Client: The site features an arginine on a loop just past an aromatic-rich helix. It belongs to the target, a pyrroline-5-carboxylate reductase catalytic N-terminal domain-containing protein.

The target sequence is: MNIGIIGTGVVGQTLGTGLAAKGHSVKIGSREPQSEKLQEWQNQAGPNSSTGTLEETARFGDLIILATNWHGTENALALAGPDNLAGKVVIDTTNPLTFGAEGPSLGVGFSDSAGEQVQRILPESRVVKALNIVSAFMMLDPNALGETPDMFIAGNDAGAKKEVTTFLEGFGWPVIDLGGIQEARLIEAIAMVWVKYYFSVRNEGRHAFKLIR

The starting antibody Fv is: VH: DVQLQESGPSLVKPSQTLSLTCSVTGDSVTENDQSWIRKFPGNRLEYMGYVFFDGNILYNPSLKSRISITRDTSKNQYYLDLNSVTTEDTATYYCANNHGKYWGQGTLVTVSA VL: DIVLTQSPATLSVTPGNSVSLSCRASQSVEDKLHWYQQKSHESPRLLIKFASELESGIPSRFSGSGSGTDFTLSINSVETEDFGMYFCQQDKILPGTFGGGTKLEIK

Consultant: H: and L: mark the antibody's heavy and light chains, each numbered sequentially, and unprefixed residues are the target's. All structures and outcomes here are computed by prediction, and none is measured in an assay.

Client: The first design combines H:E31M and L:D91N. H:E31 hydrogen-bonds to the backbone of E204, close to its like charge, and L:D91 forms a salt bridge with R202.

Consultant: It comes out behind in the prediction. H:M31 rests against F137 and R206, while L:N91 only grazes R202. Losing the charge pair probably outweighs any relief from repulsion.

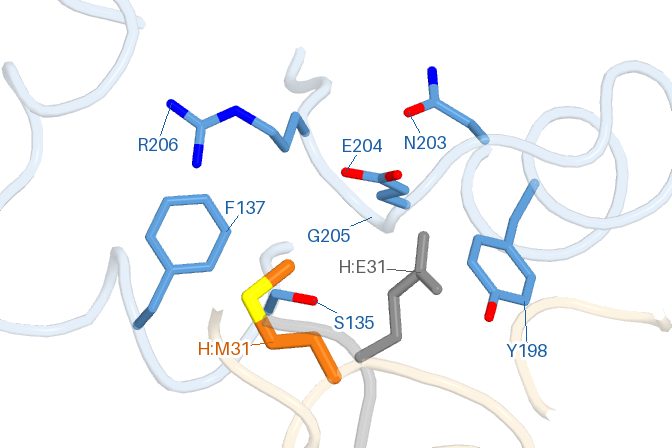
H:E31M near F137, E204 and R206, with the old side chain gray, the new one orange and target residues blue. Each close-up shows one of several predicted models, with close polar atoms joined by dashes; some don't hold up in repeat predictions, and the text doesn't count them.

Client: What about L:F50Y with L:L94P? In CDR-L2, L:F50 lies against S200, V201 and R202; in CDR-L3, L:L94 makes a backbone hydrogen bond with A101.

Consultant: The calculation strongly disfavors it, and no reliable pose emerges. Proline lacks an amide hydrogen and restricts the backbone, which may disrupt the A101 pairing, though the added hydroxyl could also contribute.

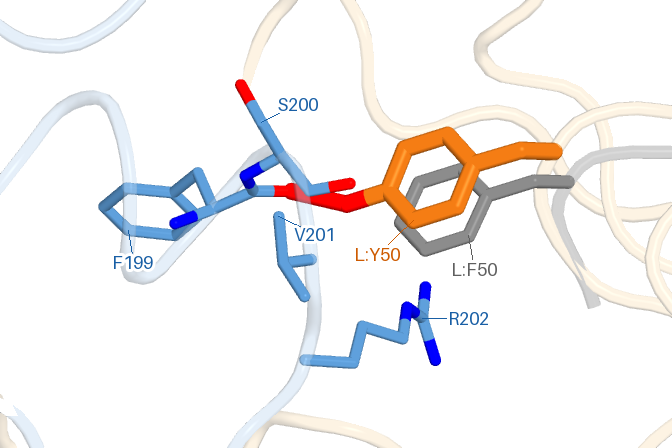
L:F50Y beside S200, V201 and R202.

Client: And H:N56R with H:K101P? H:N56 hydrogen-bonds to N69 and touches F99, while H:K101 just brushes E204.

Consultant: This is a far poorer predicted binder, with no dependable placement. Arginine may be too long for the space by N69, or proline may distort CDR-H3.

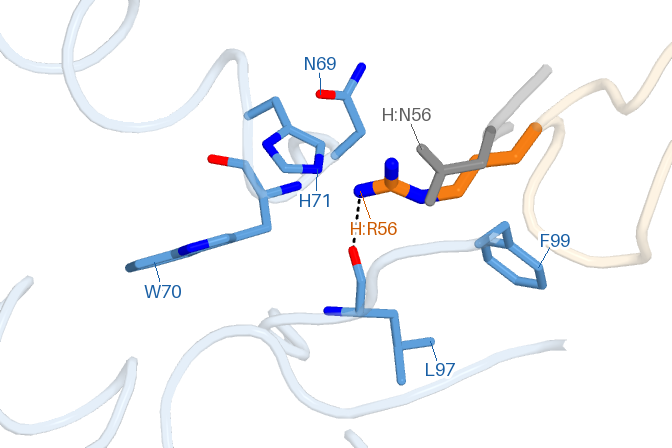
H:N56R near N69, H71 and F99.

Client: Next is H:N32I with L:K92V. H:N32 sits against V10, and L:K92 skims A101 and E102.

Consultant: It falls far behind in the prediction. H:I32 finds no stable partner, L:V92 hardly reaches E102, and H:F53 loses Y198. The loops may shift, but these modest changes don't fully explain the drop.

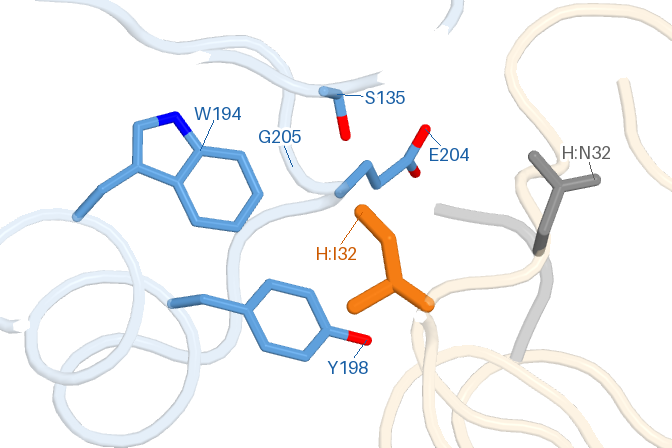
H:N32I near Y198 and E204, with the old binder laid onto the new pose.

Client: How about H:F52E and H:F53Y in CDR-H2? Both phenylalanines contact F99 and F199, and H:F53 also meets W194, V195 and Y198.

Consultant: The pair is heavily disfavored by the calculation, leaving the pose uncertain. Burying a carboxylate and a hydroxyl in this hydrophobic patch would probably cost them water without supplying replacement partners.

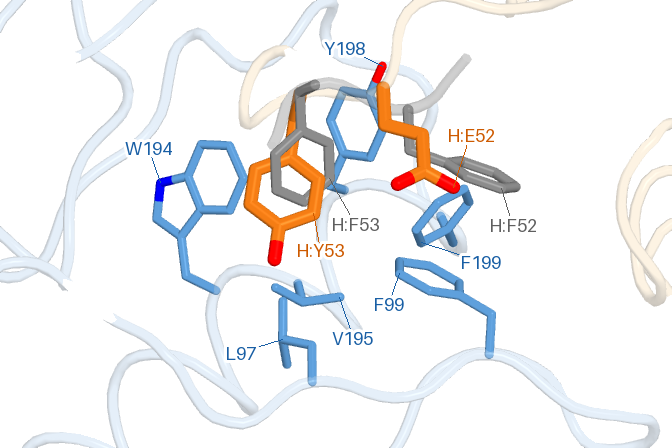
H:F52E and H:F53Y among F99, W194, Y198 and F199.

Client: Suppose those two rings change through H:F52Y and H:F53R, alongside H:D33Y, where the aspartate hydrogen-bonds to Y198?

Consultant: That gives a much poorer predicted binder without a trustworthy pose. Charge in the aromatic patch is a plausible cause, as is crowding from the tyrosines.

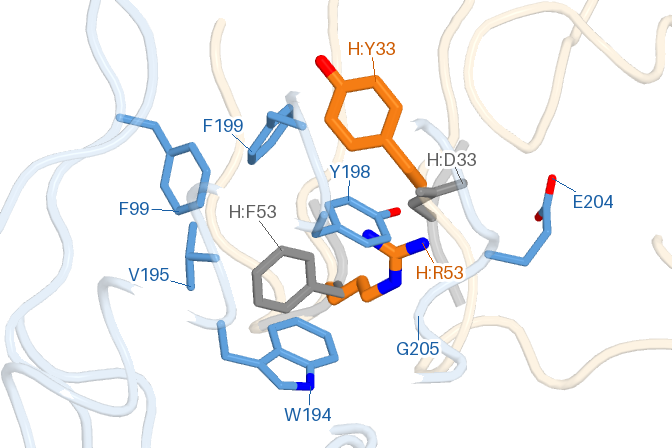
H:F53R and H:D33Y near W194 and Y198, with the variant laid onto the earlier pose.

Client: What of H:F52I with L:L94W? The old residues contact F99 and F199, and A101, respectively.

Consultant: The design comes out far behind in the prediction. H:I52 keeps both partners and adds Y198. L:W94 retains the backbone bond but stops packing against A101, and H:D54 loses F99. Shape may matter here as well as hydrophobicity.

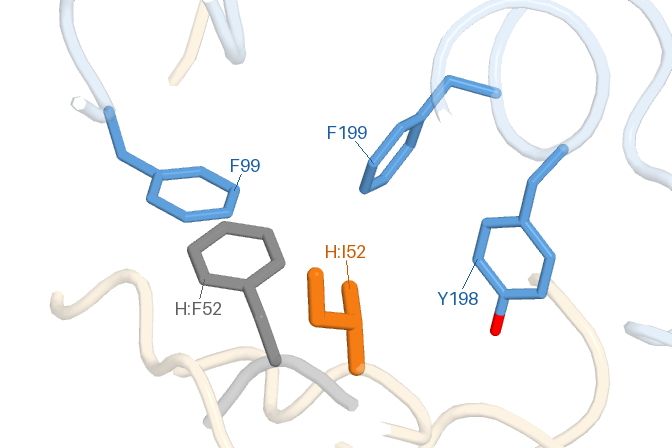
H:F52I beside F99, Y198 and F199.

Client: Now take L:D91S and L:I93A, replacing the salt bridge partner of R202 and an isoleucine that leans on A101.

Consultant: The calculation disfavors this by a wide margin and cannot place the antibody confidently. Both side chains shrink, so CDR-L3 probably gives up charge pairing and packing together.

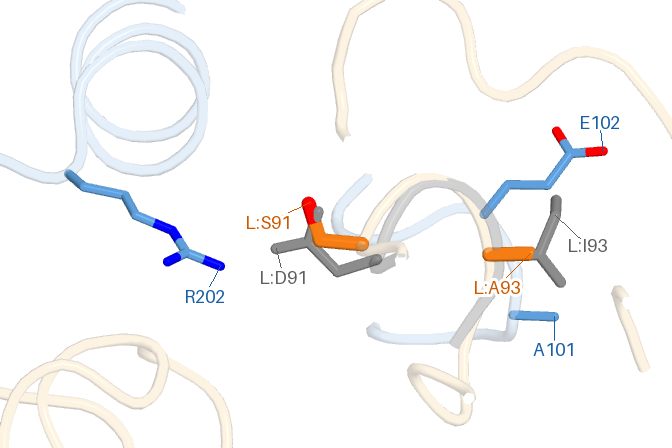
L:D91S and L:I93A near R202, A101 and E102, with the variant laid onto the earlier pose.

Client: And H:F52P with H:F53K, at the rings facing F99 and the helix carrying Y198?

Consultant: It is a far poorer predicted binder, again lacking a settled pose. Neither residue offers a flat aromatic face, and proline may also bend the loop.

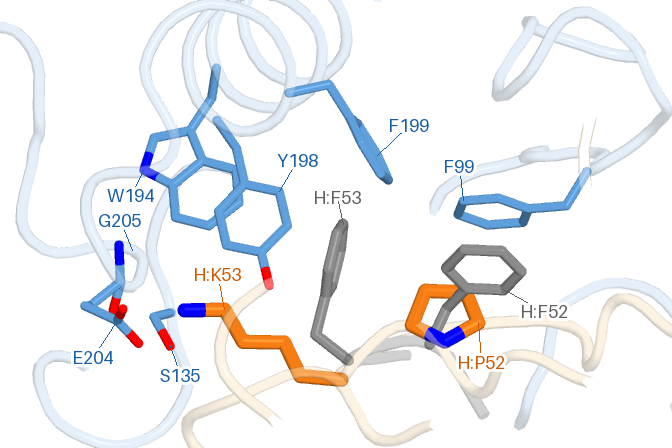
H:F52P and H:F53K near F99, Y198 and F199, with the variant laid onto the earlier pose.

Client: Consider H:D33E, H:H99F and H:Y102F. H:D33 hydrogen-bonds to Y198, H:H99 contacts Y198 and R202, including a backbone bond to the latter, and H:Y102 has no consistent partner.

Consultant: The trio is favored by the calculation and becomes the best design so far. H:F99 packs against Y198, R202 and now F199, without that backbone bond. H:E33 only grazes Y198, and H:F102 stays unengaged. Extending the hydrophobic cluster may help, though no mutation is tested alone.

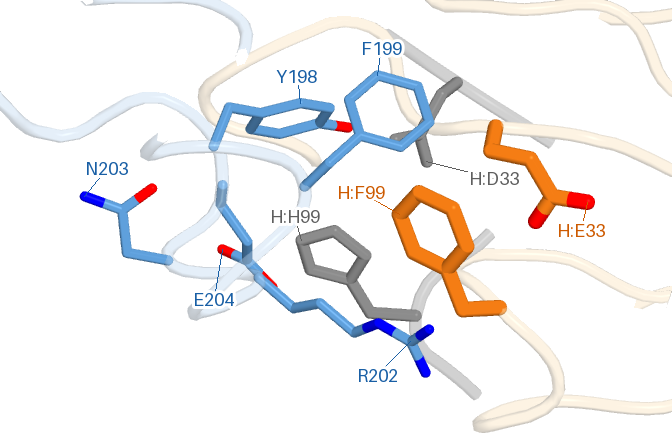
H:H99F and H:D33E near Y198, F199 and R202.

Client: Building on that, what about H:V29I and L:D91G? H:V29 brushes F137 and R206, and L:D91 still pairs with R202.

Consultant: It lands far behind in the prediction. The pose changes, H:I29 has no lasting contact, and L:G91 bonds to R202 through the backbone. That apparently cannot replace the salt bridge.

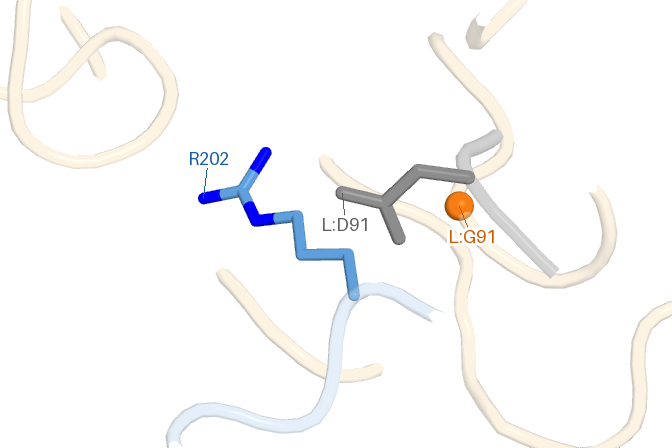
L:D91G beside R202, with the old binder laid onto the new pose.

Client: Then there is H:F102Y with L:I93R. H:F102 has no regular partner, and L:I93 now only skims A101 and E102.

Consultant: This is a better predicted binder, making it the best design so far. L:R93 forms a salt bridge with E102, and the restored H:Y102 lightly touches E204. A long, positive side chain seems suited to that acidic loop.

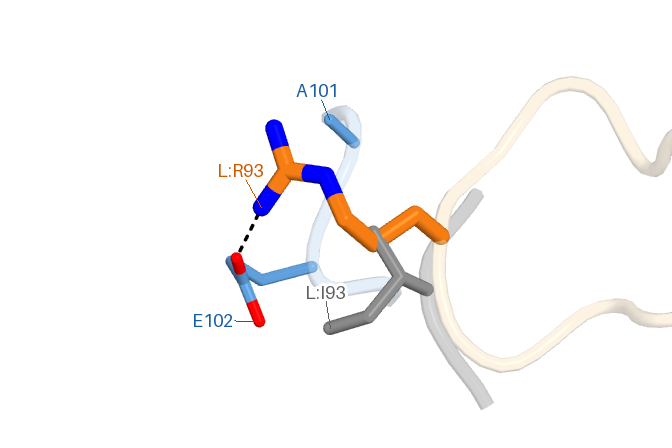
L:I93R beside A101 and E102.

Client: What do H:E31A and H:Q34L do in CDR-H1? H:E31 now contacts V10 and hydrogen-bonds to S135 and the backbone of A136 and F137. H:Q34 makes no persistent contact.

Consultant: They come out ahead in the prediction and join the best design so far. Neither new residue steadily touches the target, although H:N32 regains V10 and framework H:K75 meets E40. The benefit may be indirect, through loop shape or less negative charge; the contacts don't settle it.

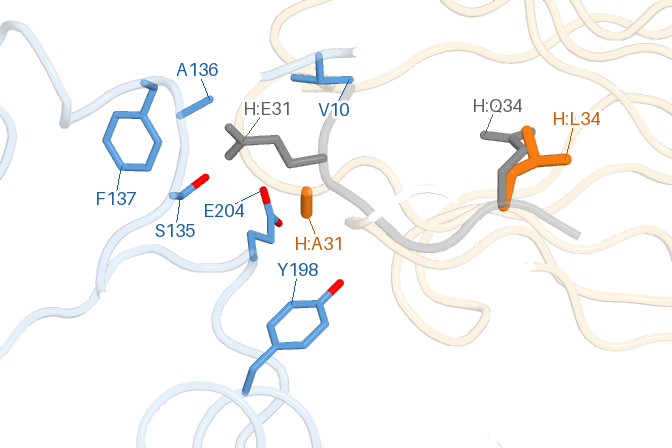
H:E31A and H:Q34L near V10, S135, A136 and F137.

Client: How about H:F52W with L:D91I? H:F52 still lies against F99 and F199, and L:D91 pairs with R202.

Consultant: The calculation strongly disfavors them. H:W52 keeps both contacts, but H:F53 loses F99 and L:I91 is disengaged. The larger ring may displace its neighbor while R202 goes without its countercharge.

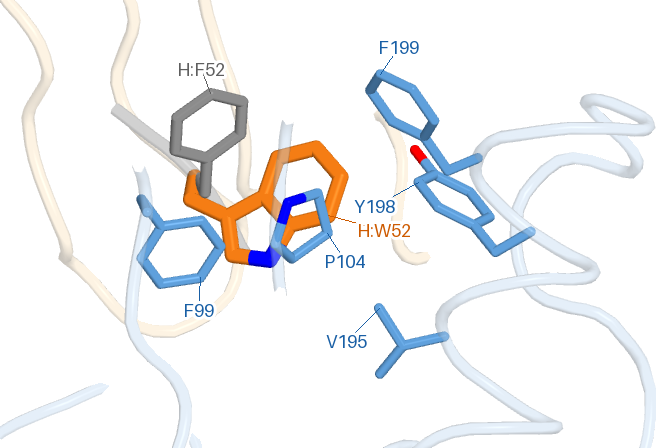
H:F52W near F99, Y198 and F199.

Client: And H:Y102K with L:R93I? H:Y102 now hydrogen-bonds to E204, and L:R93 bridges to E102.

Consultant: The result is a poorer predicted binder. H:K102 finds no steady partner, and L:I93 only brushes A101 and E102. This fits the earlier gain from arginine and tyrosine, without separating their contributions.

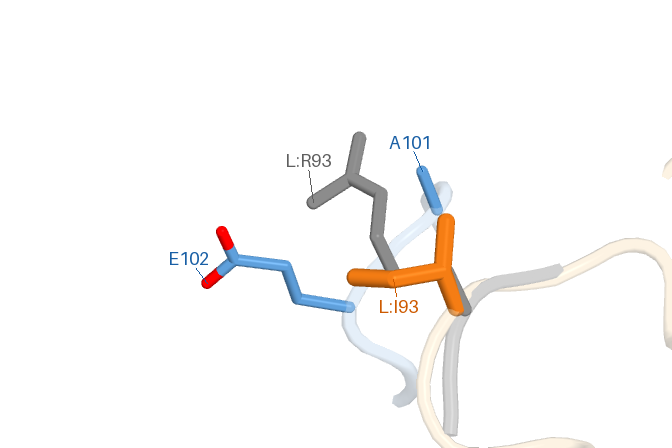
L:R93I beside A101 and E102.

Client: What about H:T30R, H:L58P and L:D91P? H:T30 grazes E204, H:L58 rests on G100, and L:D91 holds R202.

Consultant: That comes out far behind in the prediction, with no credible pose. The prolines could strain their loops, and the salt bridge is again sacrificed.

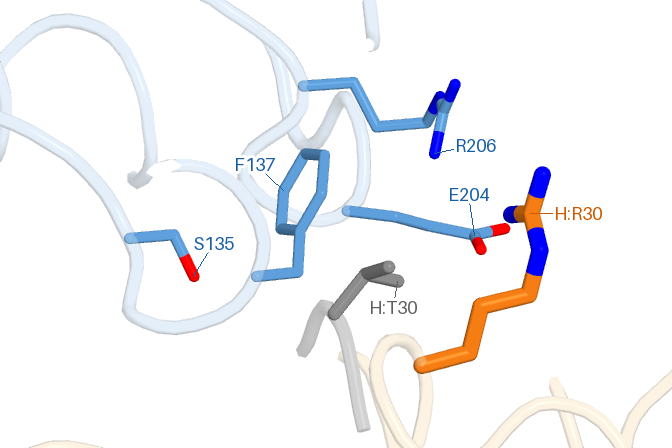
H:T30R near F137, E204 and R206, with the variant laid onto the earlier pose.

Client: Which design is best overall?

Consultant: The one carrying H:E31A, H:D33E, H:Q34L, H:H99F and L:I93R. It is a far better predicted binder than the start, with a confidently modelled interface.

Its sequence is: VH: DVQLQESGPSLVKPSQTLSLTCSVTGDSVTANELSWIRKFPGNRLEYMGYVFFDGNILYNPSLKSRISITRDTSKNQYYLDLNSVTTEDTATYYCANNFGKYWGQGTLVTVSA VL: DIVLTQSPATLSVTPGNSVSLSCRASQSVEDKLHWYQQKSHESPRLLIKFASELESGIPSRFSGSGSGTDFTLSINSVETEDFGMYFCQQDKRLPGTFGGGTKLEIK

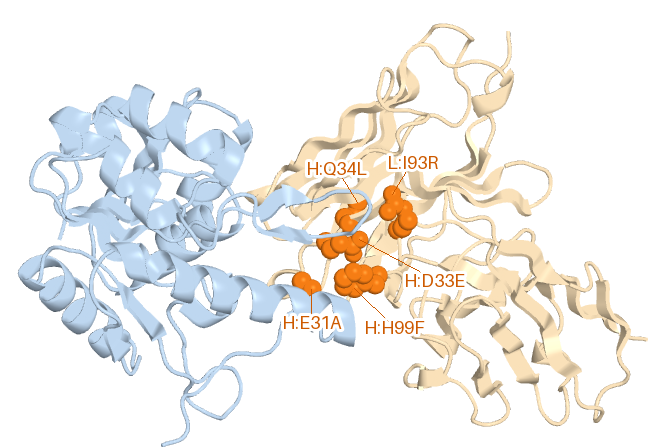
The final complex, with the target pale blue, the binder pale orange and side chains that differ from the start as orange spheres.

Client: So what does this target want from a binder?

Consultant: The predictions favor a hydrophobic center, with phenylalanines at H:52, H:53 and H:99 covering F99, W194, V195, Y198 and F199. Around it they favor complementary polar groups: L:D91 for R202, L:R93 for E102, and H:K101 and H:Y102 for E204. L:F50 supplies a ring against the end of the helix, L:L94 pairs with the A101 backbone, and framework residues H:72 to H:75 add contacts, including a lysine for E36 and E40.

Since mutations always come in groups, these preferences are inferences. The predictions argue against replacing L:D91, putting charge on the aromatic patch, reshaping H:F52, or introducing proline into the contacting loops.